# Fitting a minibinder to DeoR

This site on the transcriptional suppressor DeoR poses a mixed chemical problem: its exposed backbone needs hydrogen-bond partners, while its nonpolar side chains need cover from water. Every structure and binding effect here is computed, judged from a modelled interface rather than measured.

Target sequence: MTQAVQQRRFRILKLVQQHGYATSEDLARELNVTVQTVRRDVNTMAAQGLLARHHGGASSLSPSENISYSDRQILNLREKEAIGRNAAQAIPNGASLFINIGTTTEAFAQSLRTHKALRVITNNIHVATLLAPAPECSLIITGGHVRLRDGGIVGPTAAAMIEQYRADFGVIGISGIDEDGTLLDFDADEINAAQAILRNARTVFLLADHTKFRRRPMARVGHITQVNAFYTDQPPPANIRALLKEHDVKLHIAQP

Starting binder, 92 residues: GDDDYEEYDLVALSFDEFLDAITGGSGELTIVPVEVDTPDGRLKAPKANASQREPRDYSPEEARELRALIAVLRKLWLQLKAAAERRRRRRR

In silico complex, binder last:
Amino acid sequence: MTQAVQQRRFRILKLVQQHGYATSEDLARELNVTVQTVRRDVNTMAAQGLLARHHGGASSLSPSENISYSDRQILNLREKEAIGRNAAQAIPNGASLFINIGTTTEAFAQSLRTHKALRVITNNIHVATLLAPAPECSLIITGGHVRLRDGGIVGPTAAAMIEQYRADFGVIGISGIDEDGTLLDFDADEINAAQAILRNARTVFLLADHTKFRRRPMARVGHITQVNAFYTDQPPPANIRALLKEHDVKLHIAQP
Amino acid sequence: GDDDYEEYDLVALSFDEFLDAITGGSGELTIVPVEVDTPDGRLKAPKANASQREPRDYSPEEARELRALIAVLRKLWLQLKAAAERRRRRRR
């Protein structure tokens, strides 16, 4: 089997895991190959037990509870871990925190598991699960609608709960950072919680790897100058660095 | 106030009881606000609203999503319960 065929089949597996189900036509379009090529790959992969074949497509072997979340967990994993560890060093034992949705904020929470007596308010079920073993941890899980692709709790109830508290730290991620420093997300249903964190945390950390400067989601969350510290993996563009310095936003660069 | 909430012992709480508490008894993709105090092994959730307990017919897609939610919440319950059990043993 050629290297090109191996790489294509790995991409099929990732796409099927990400979406839970994919048609042969969608896979062929994404991979720039014929539908017949996809059908051969899917038949081979199904015989190997890697995925399930269905009429017209393929599905993952497990229930599709968070395929997109699973793929996001491994995307830039080393960078997210480094960012999370670096930010976690700034959190003292006994701190109160808001921790928002996102795989980078989950990497941050992973590094908090040895911290003692944290008081955490989160709209992320995975953060709550990660921090349950932490010594003397107190958790508040917001109410709201559960978005199953990533375990995020969205909608106005989550934001309203955050508005009832003040916390020492607020830790947010983001999907995109525009050229002028505007913070952007893909899903309008989640921006209200991030905005509530920006208003109600004494110190706000933004955690984002370098790829967020290349994405252009549509929903406005706020501006990078509203945060107190930016934790990332590479130096940001020069104009962003100038904005951070001008507005006294601390820049922390963590290498994997 | 406090009269609007019920408290549960995380060590004694079955998954079915946990699921009812955290969802408010609904069969939808929603949860209610919960407070967890792992040192004391306590979970605090709003009292259920009876009008939100009515079952609904689910499409196959909705049923898959609800099963996925239940699986995520079971993982959370297991972690909370284990943490509370460890702390109770340390106190005794």
């Amino acid at each position: 089997m050629t290297q090109a065929v191996q790489q294509r089949r790995f991409r099929i597996l990732k796409l099927v895991q990400q979406h839970g189900y994919a048609t042969s036509e969608d896979l062929a379009r994404e991979l720039n190959v014929t539908v017949q090529t996809v059908r051969r790959d899917v038949n081979t992969m199904a015989a190997q037990g890697l995925l399930a074949r269905h009429h017209g497509g393929a599905s993952s072997l497990s229930p599709s509870e968070n395929i997109s979340y699973s793929d996001r967990q491994i995307l830039n994993l080393r960078e997210k871990e480094a960012i999370g560890r670096n930010a976690a060093q700034a959190i003292p034992n006994g701190a109160s925190l808001f921790i928002n949705i996102g795989t980078t904020t989950e990497a941050f929470a992973q590094s908090l598991r040895t911290h003692k007596a944290l008081r955490v308010i989160t709209n992320n079920i995975h953060v709550a699960t990660l921090l349950a073993p932490a010594p003397e941890c107190s958790l508040i899980i917001t109410g709201g609608h559960v978005r199953l692709r990533d375990g995020g709790i969205v909608g106005p109830t989550a934001a309203a709960m955050i508005e009832q508290y003040r916390a020492d730290f607020g830790v947010i991620g983001i999907s995109g950072i525009d050229e002028d420093g505007t913070l952007l997300d893909f899903d309008a249903d989640e921006i209200n919680a991030a905005q509530a964190i920006l208003r109600n945390a004494r110190t706000v950390f933004l955690l984002a790897d370098h790829t967020k400067f290349r994405r252009r989601p549509m929903a406005r969350v706020g501006h990078i100058t509203q945060v107190n510290a930016f934790y990332t993996d590479q130096p940001p563009p020069a104009n962003i660095r100038a904005l951070l310095k001008e507005h006294d936003v601390k820049l922390h660069i963590a290498q994997p | 106030g406090d009269d609007d909430y019920e408290e549960y012992d995380l060590v004694a709480l079955s998954f079915d009881e946990f699921l009812d508490a955290i969802t408010g008894g609904s069969g939808e993709l929603t949860i209610v606000p919960v407070e967890v105090d792992t040192p004391d092994g306590r979970l605090k959730a709003p009292k259920a609203n009876a009008s939100q307990r009515e079952p609904r017919d689910y499409s196959p897609e909705e049923a898959r999503e609800l099963r996925a939610l239940i699986a995520v919440l079971r993982k959370l319950w297991l972690q909370l319960k284990a943490a509370a059990e460890r702390r109770r043993r340390r106190r005794r």

The binder runs an extended segment along the target's backbone and lays its second helix alongside. Each round modifies the current lead, initially this design. Residues belong to the binder unless marked as the target's.

## Round 1: L76G + R86Y

What happens when helix residues Leu76, resting on target Ala128 and Thr129, and Arg86, grazing target Pro133, are replaced?

Prediction: The pair is severely damaging, leaving no reliable binding pose. Glycine removes a nonpolar contact and may loosen the helix, though tyrosine could contribute.

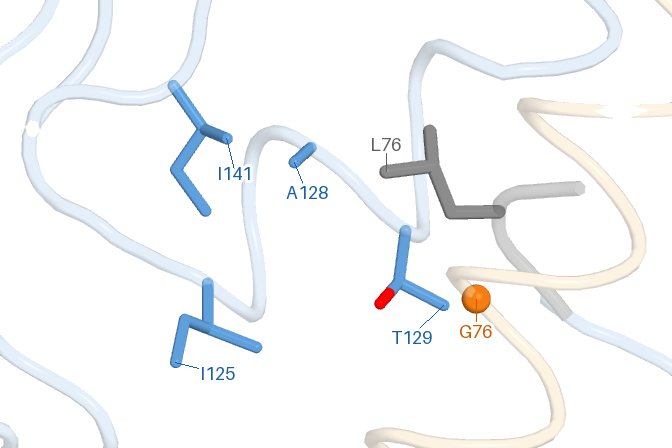
L76G near target Ala128 and Thr129, with the old side chain gray, the new one orange and target residues blue. Here and below, any dashes link polar atoms that lie close in one sampled model; the text counts only contacts that most of the models share.

## Round 2: P33L + E65F + L80R

Loop residue Pro33 meets target Gly143 and Met161, while helix residues Glu65 and Leu80 touch target Leu148 and Ala132, respectively. Can all three change?

Prediction: The variant badly underperforms in silico and cannot be placed confidently. Losing proline's rigidity or putting charge against alanine could be responsible.

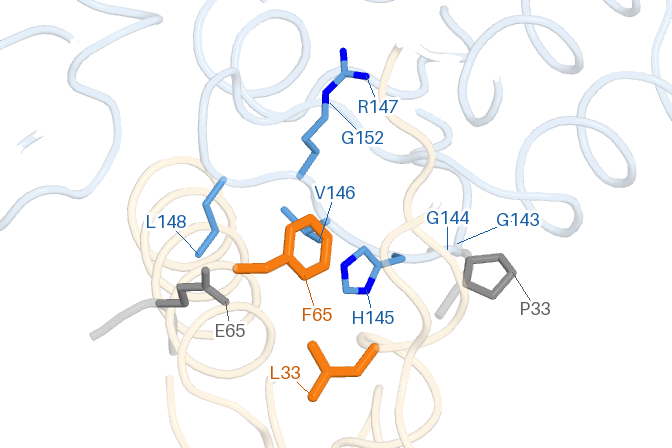
P33L + E65F with target Gly143, His145 and Leu148.

## Round 3: P33D + V36I + R87A

What if Pro33 changes alongside Val36, which pairs with target Leu139's backbone, and Arg87, which hydrogen-bonds to target Ala134's backbone?

Prediction: These replacements do heavy damage, and no dependable pose emerges. Aspartate may suit proline's nonpolar niche poorly, and alanine cannot supply arginine's bond.

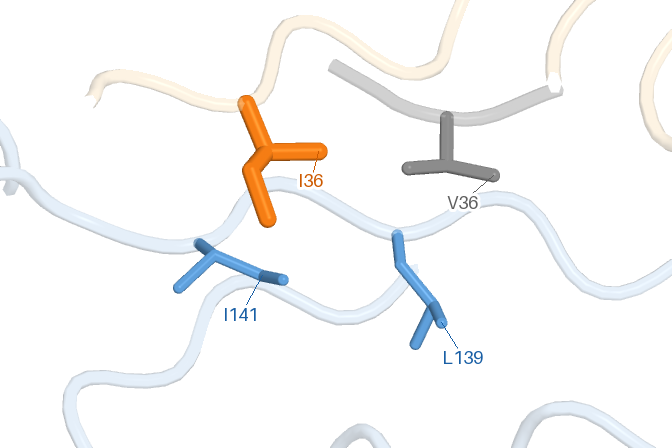
V36I beside target Leu139 and Ile141.

## Round 4: V36I + V72R + Q79N

Val36 makes a strand hydrogen bond, while helix residues Val72 and Gln79 lie against target Ile125 and Thr129, respectively. How does this combination fare?

Prediction: It outperforms in silico and becomes the current lead. In a shifted pose, Ile36 keeps its bond and adds packing against target Leu139 and Ile141. Arg72 reaches target Asp150 and Gly151 and hydrogen-bonds to target Leu148's backbone, while Asn79 bonds to target Thr129's backbone. Thr30 leaves target His145. Fuller nonpolar cover and new polar partners plausibly help, though no replacement is isolated.

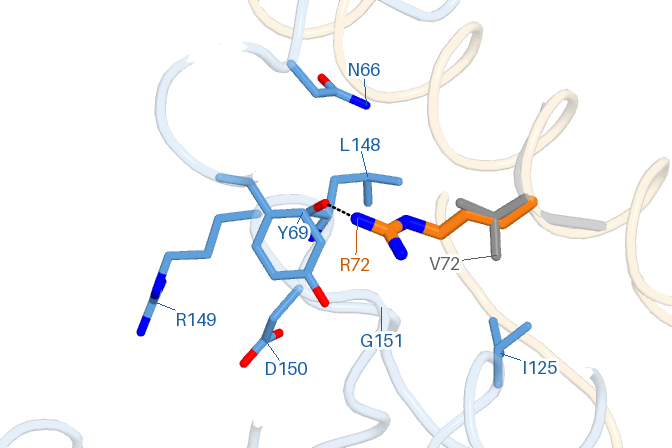
V72R among target Ile125, Leu148, Asp150 and Gly151.

## Round 5: A50I + R67E

Loop residue Ala50 has no lasting target contact, and helix residue Arg67 touches target Leu61. Do these positions matter?

Prediction: The pair underperforms the current lead in silico. Neither new residue holds a contact, and Arg72 loses its backbone bond as the pose moves. The charge reversal may act indirectly.

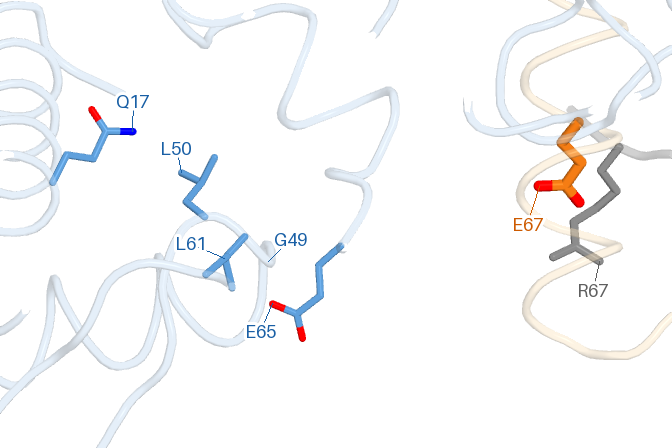
R67E with target Leu61 and Glu65.

## Round 6: P33Y + L69M

Can tyrosine follow Pro33 against target Gly143 and Met161, while methionine follows helix residue Leu69 against target Val146?

Prediction: The damage is large, with no trustworthy pose. A third substitute for Pro33 suggests that its compact ring matters, although methionine's effect is unresolved.

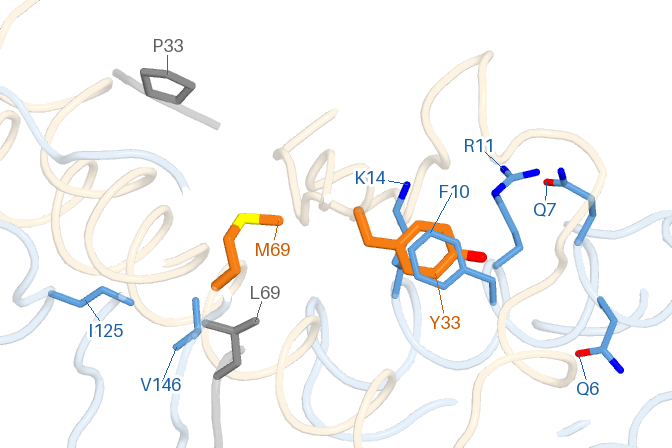
P33Y + L69M with target Ile125 and Val146.

## Round 7: G27L + E65I + A68N

Loop residue Gly27 has no steady contact, Glu65 leans on target Leu148, and Ala68 brushes that leucine. What do these replacements bring?

Prediction: The trio strongly underperforms in silico. Ile65 keeps the contact, Leu27 skims target Ile141, and Asn68 has no steady partner. The pose shifts, parting Ile36's side chain from target Leu139 and Arg72 from target Asp150, which may explain the decline.

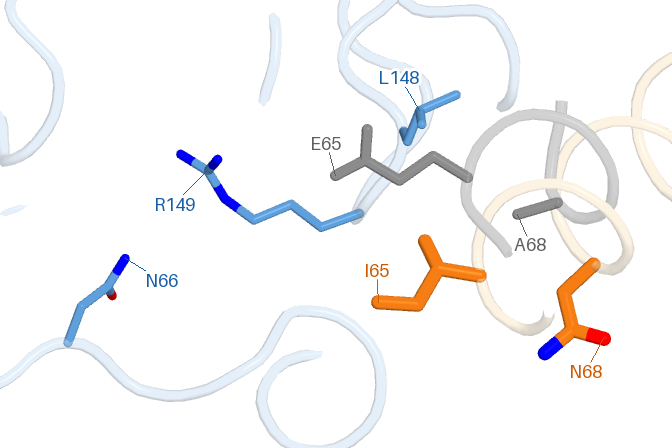
E65I + A68N near target Leu148 and Arg149.

## Round 8: T30V + L66R + R72A

Thr30 grazes target Gly144 through Val146, Leu66 has no regular partner, and Arg72 bonds to the target's Leu148 loop. What follows from changing them?

Prediction: The combination is damaging. Ala72 only brushes target His126 and Thr129, while Val30 and Arg66 make glancing contacts. Despite new packing elsewhere, the shifted pose costs Leu29 its bond to target His145. Losing arginine's reach is a plausible contributor.

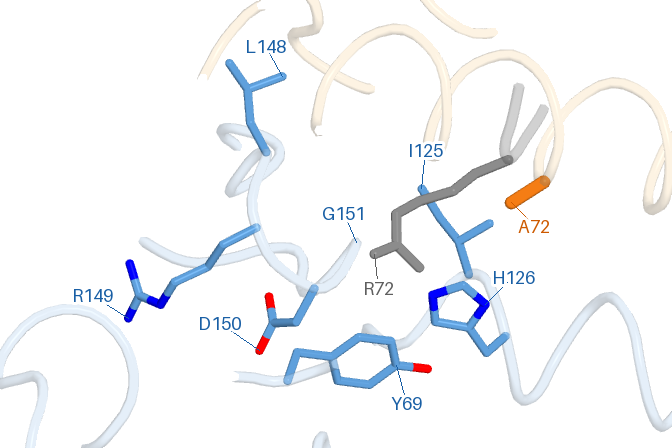
R72A with target His126, Leu148 and Asp150.

## Round 9: D16E + P55R + K75E

Asp16 in the first helix and Pro55 in a loop lack steady contacts, while Lys75 skims target Thr129. How are these charge changes received?

Prediction: They are heavily damaging. Of the three, only Glu75 engages, packing against target Thr129. Some contacts form as the binder moves, but Thr38 loses its backbone pairing with target Cys137, possibly fraying the strand's end.

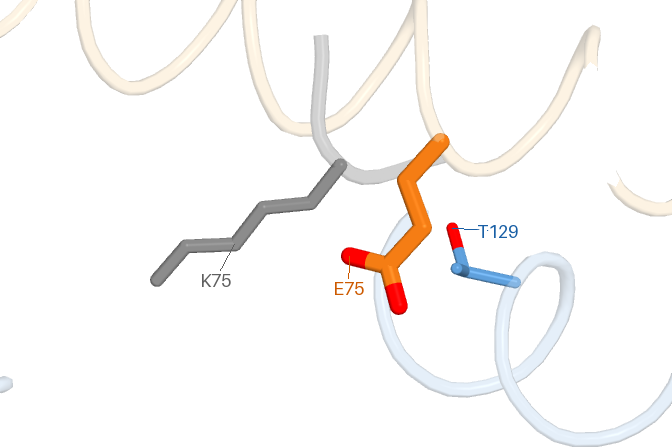
K75E beside target Thr129.

## Round 10: P33Y + L80A

What if Pro33, against target Gly143 and Met161, grows while Leu80, against target Ala132, shrinks?

Prediction: The design underperforms by a wide margin in silico, without a credible pose. Tyrosine may crowd the target's backbone, and alanine may leave a gap.

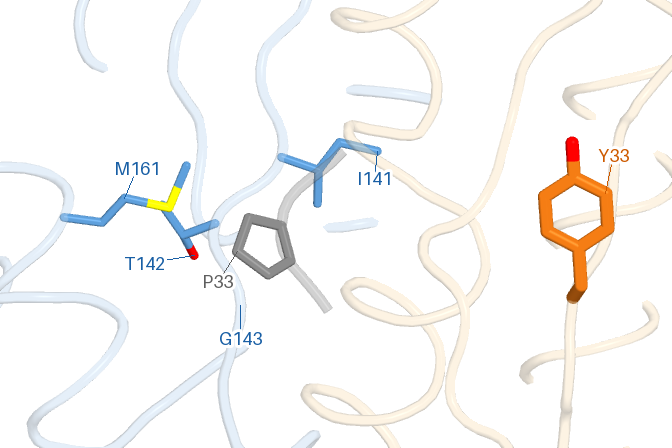
P33Y near target Gly143 and Met161.

## Round 11: E6V + L66R

Neither Glu6, in the first strand, nor Leu66, in the second helix, touches the target consistently. Can they be exchanged freely?

Prediction: This pair underperforms in silico. The pose moves, but both positions remain unengaged, so the contacts offer no explanation.

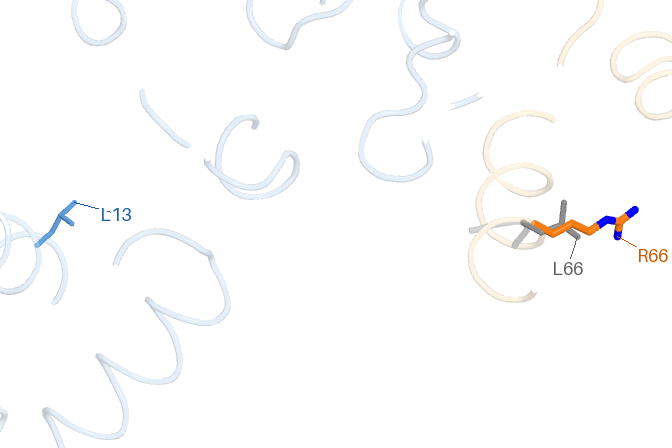
L66R with target Leu13.

## Round 12: V34I + P55E + L73P

Val34 both packs against target Ile141 and pairs with its backbone, Pro55 has no steady partner, and Leu73 grazes target Ile125. Are these replacements tolerated?

Prediction: They are severely damaging, and the pose becomes uncertain. Proline, lacking a backbone NH, could disrupt the second helix, so isoleucine cannot be judged separately.

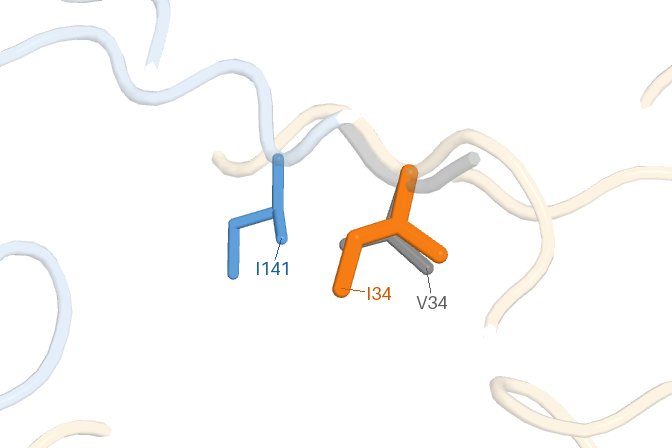
V34I beside target Ile141.

## Round 13: P60V + R67E + L76H

In the second helix, Pro60 lacks a steady contact, Arg67 touches target Leu61, and Leu76 covers target Ala128 and Thr129. What does changing them do?

Prediction: The variant falls far behind in silico, with no convincing pose. Histidine, like glycine, may be a poor substitute for leucine's nonpolar bulk, but R67E also appeared in an earlier setback.

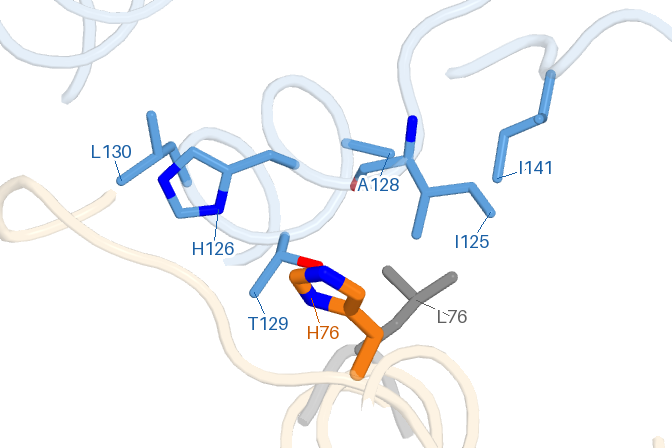
L76H among target Ile125, Ala128 and Thr129.

## Round 14: T30Y + P55L + K75N

Thr30 lightly meets target Gly144 through Val146, Pro55 has no lasting contact, and Lys75 skims target Thr129. How does this set perform?

Prediction: It greatly underperforms in silico. Tyr30 packs against target Gly144 and His145, but Leu29 loses its packing on that histidine as the pose shifts. Leu55 stays unengaged and Asn75 remains marginal. These modest changes do not explain so large a drop.

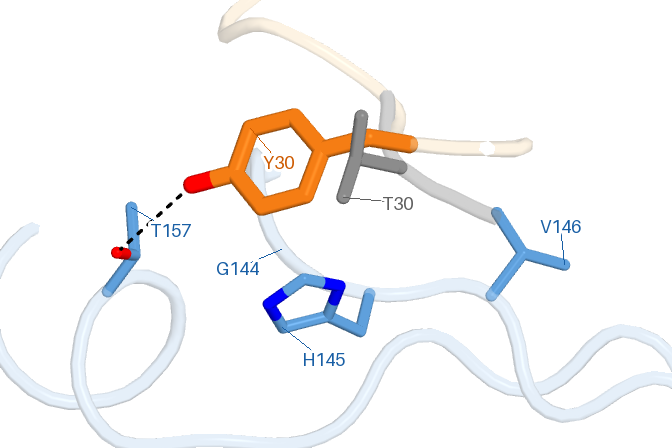
T30Y near target Gly144, His145 and Val146.

## Round 15: D20Q + I70Y

Asp20 in the first helix and Ile70 in the second both lack steady target contacts. What comes of replacing them?

Prediction: The pair is advantageous and becomes the current lead. Neither newcomer engages the target steadily, but the pose adjusts and Arg87 regains its bond to target Ala134's backbone. Any benefit is probably indirect.

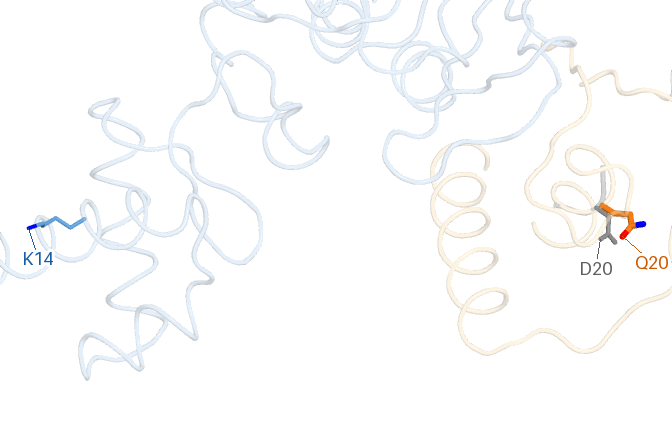
D20Q with target Lys14.

## Round 16: V34T + E65L + A68V

Val34 packs and pairs with target Ile141, while Glu65 and, faintly, Ala68 touch target Leu148. What happens when polarity moves from helix to strand?

Prediction: The result is strongly damaging. Thr34 keeps the backbone bond but loses the packing, Leu65 touches target Leu148 and Arg149, and Val68 has no steady contact. The helix gains contacts, while Leu29, Thr30 and Thr38 each lose one. Threonine's hydroxyl may suit the nonpolar neighbor poorly.

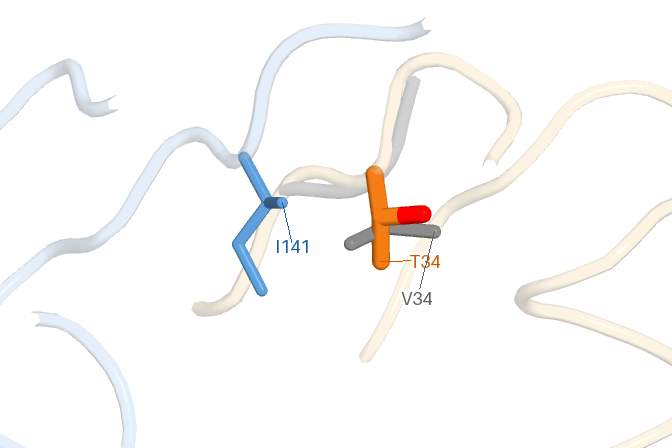
V34T beside target Ile141.

## The resulting design

The best design, from round 15, carries D20Q + V36I + I70Y + V72R + Q79N. It far outperforms the start in silico, with a confidently modelled interface.

Final binder: GDDDYEEYDLVALSFDEFLQAITGGSGELTIVPVEIDTPDGRLKAPKANASQREPRDYSPEEARELRALYARLRKLWLNLKAAAERRRRRRR

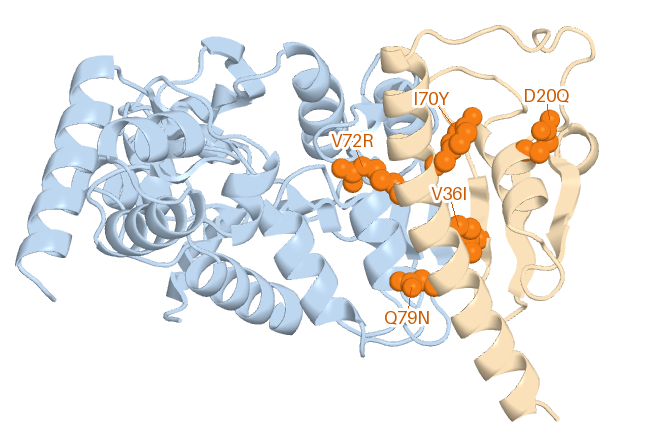
The final complex, with the target pale blue, the binder pale orange and side chains differing from the start as orange spheres.

## What does DeoR want from a binder?

The predictions favor a run of backbone hydrogen bonds from Leu29, Ile31, Val34, Ile36 and Thr38 to target Val146, Gly144, Ile141, Leu139 and Cys137, respectively. Branched nonpolar side chains at the first four positions cover the target, and compact Pro33 fits against target Gly143 and Met161.

On the helix, they favor leucines at 69, 76 and 80, facing target Val146, Ala128 and Ala132, and polar side chains that reach the target's backbone: Arg72, Asn79 and Arg87.

They disfavor replacing Pro33, Leu76 or Leu80, putting proline inside the helix, making position 34 polar, or making Glu65 hydrophobic. Because replacements always came in groups, these preferences remain inferences, and even positions without target contacts can alter predicted binding.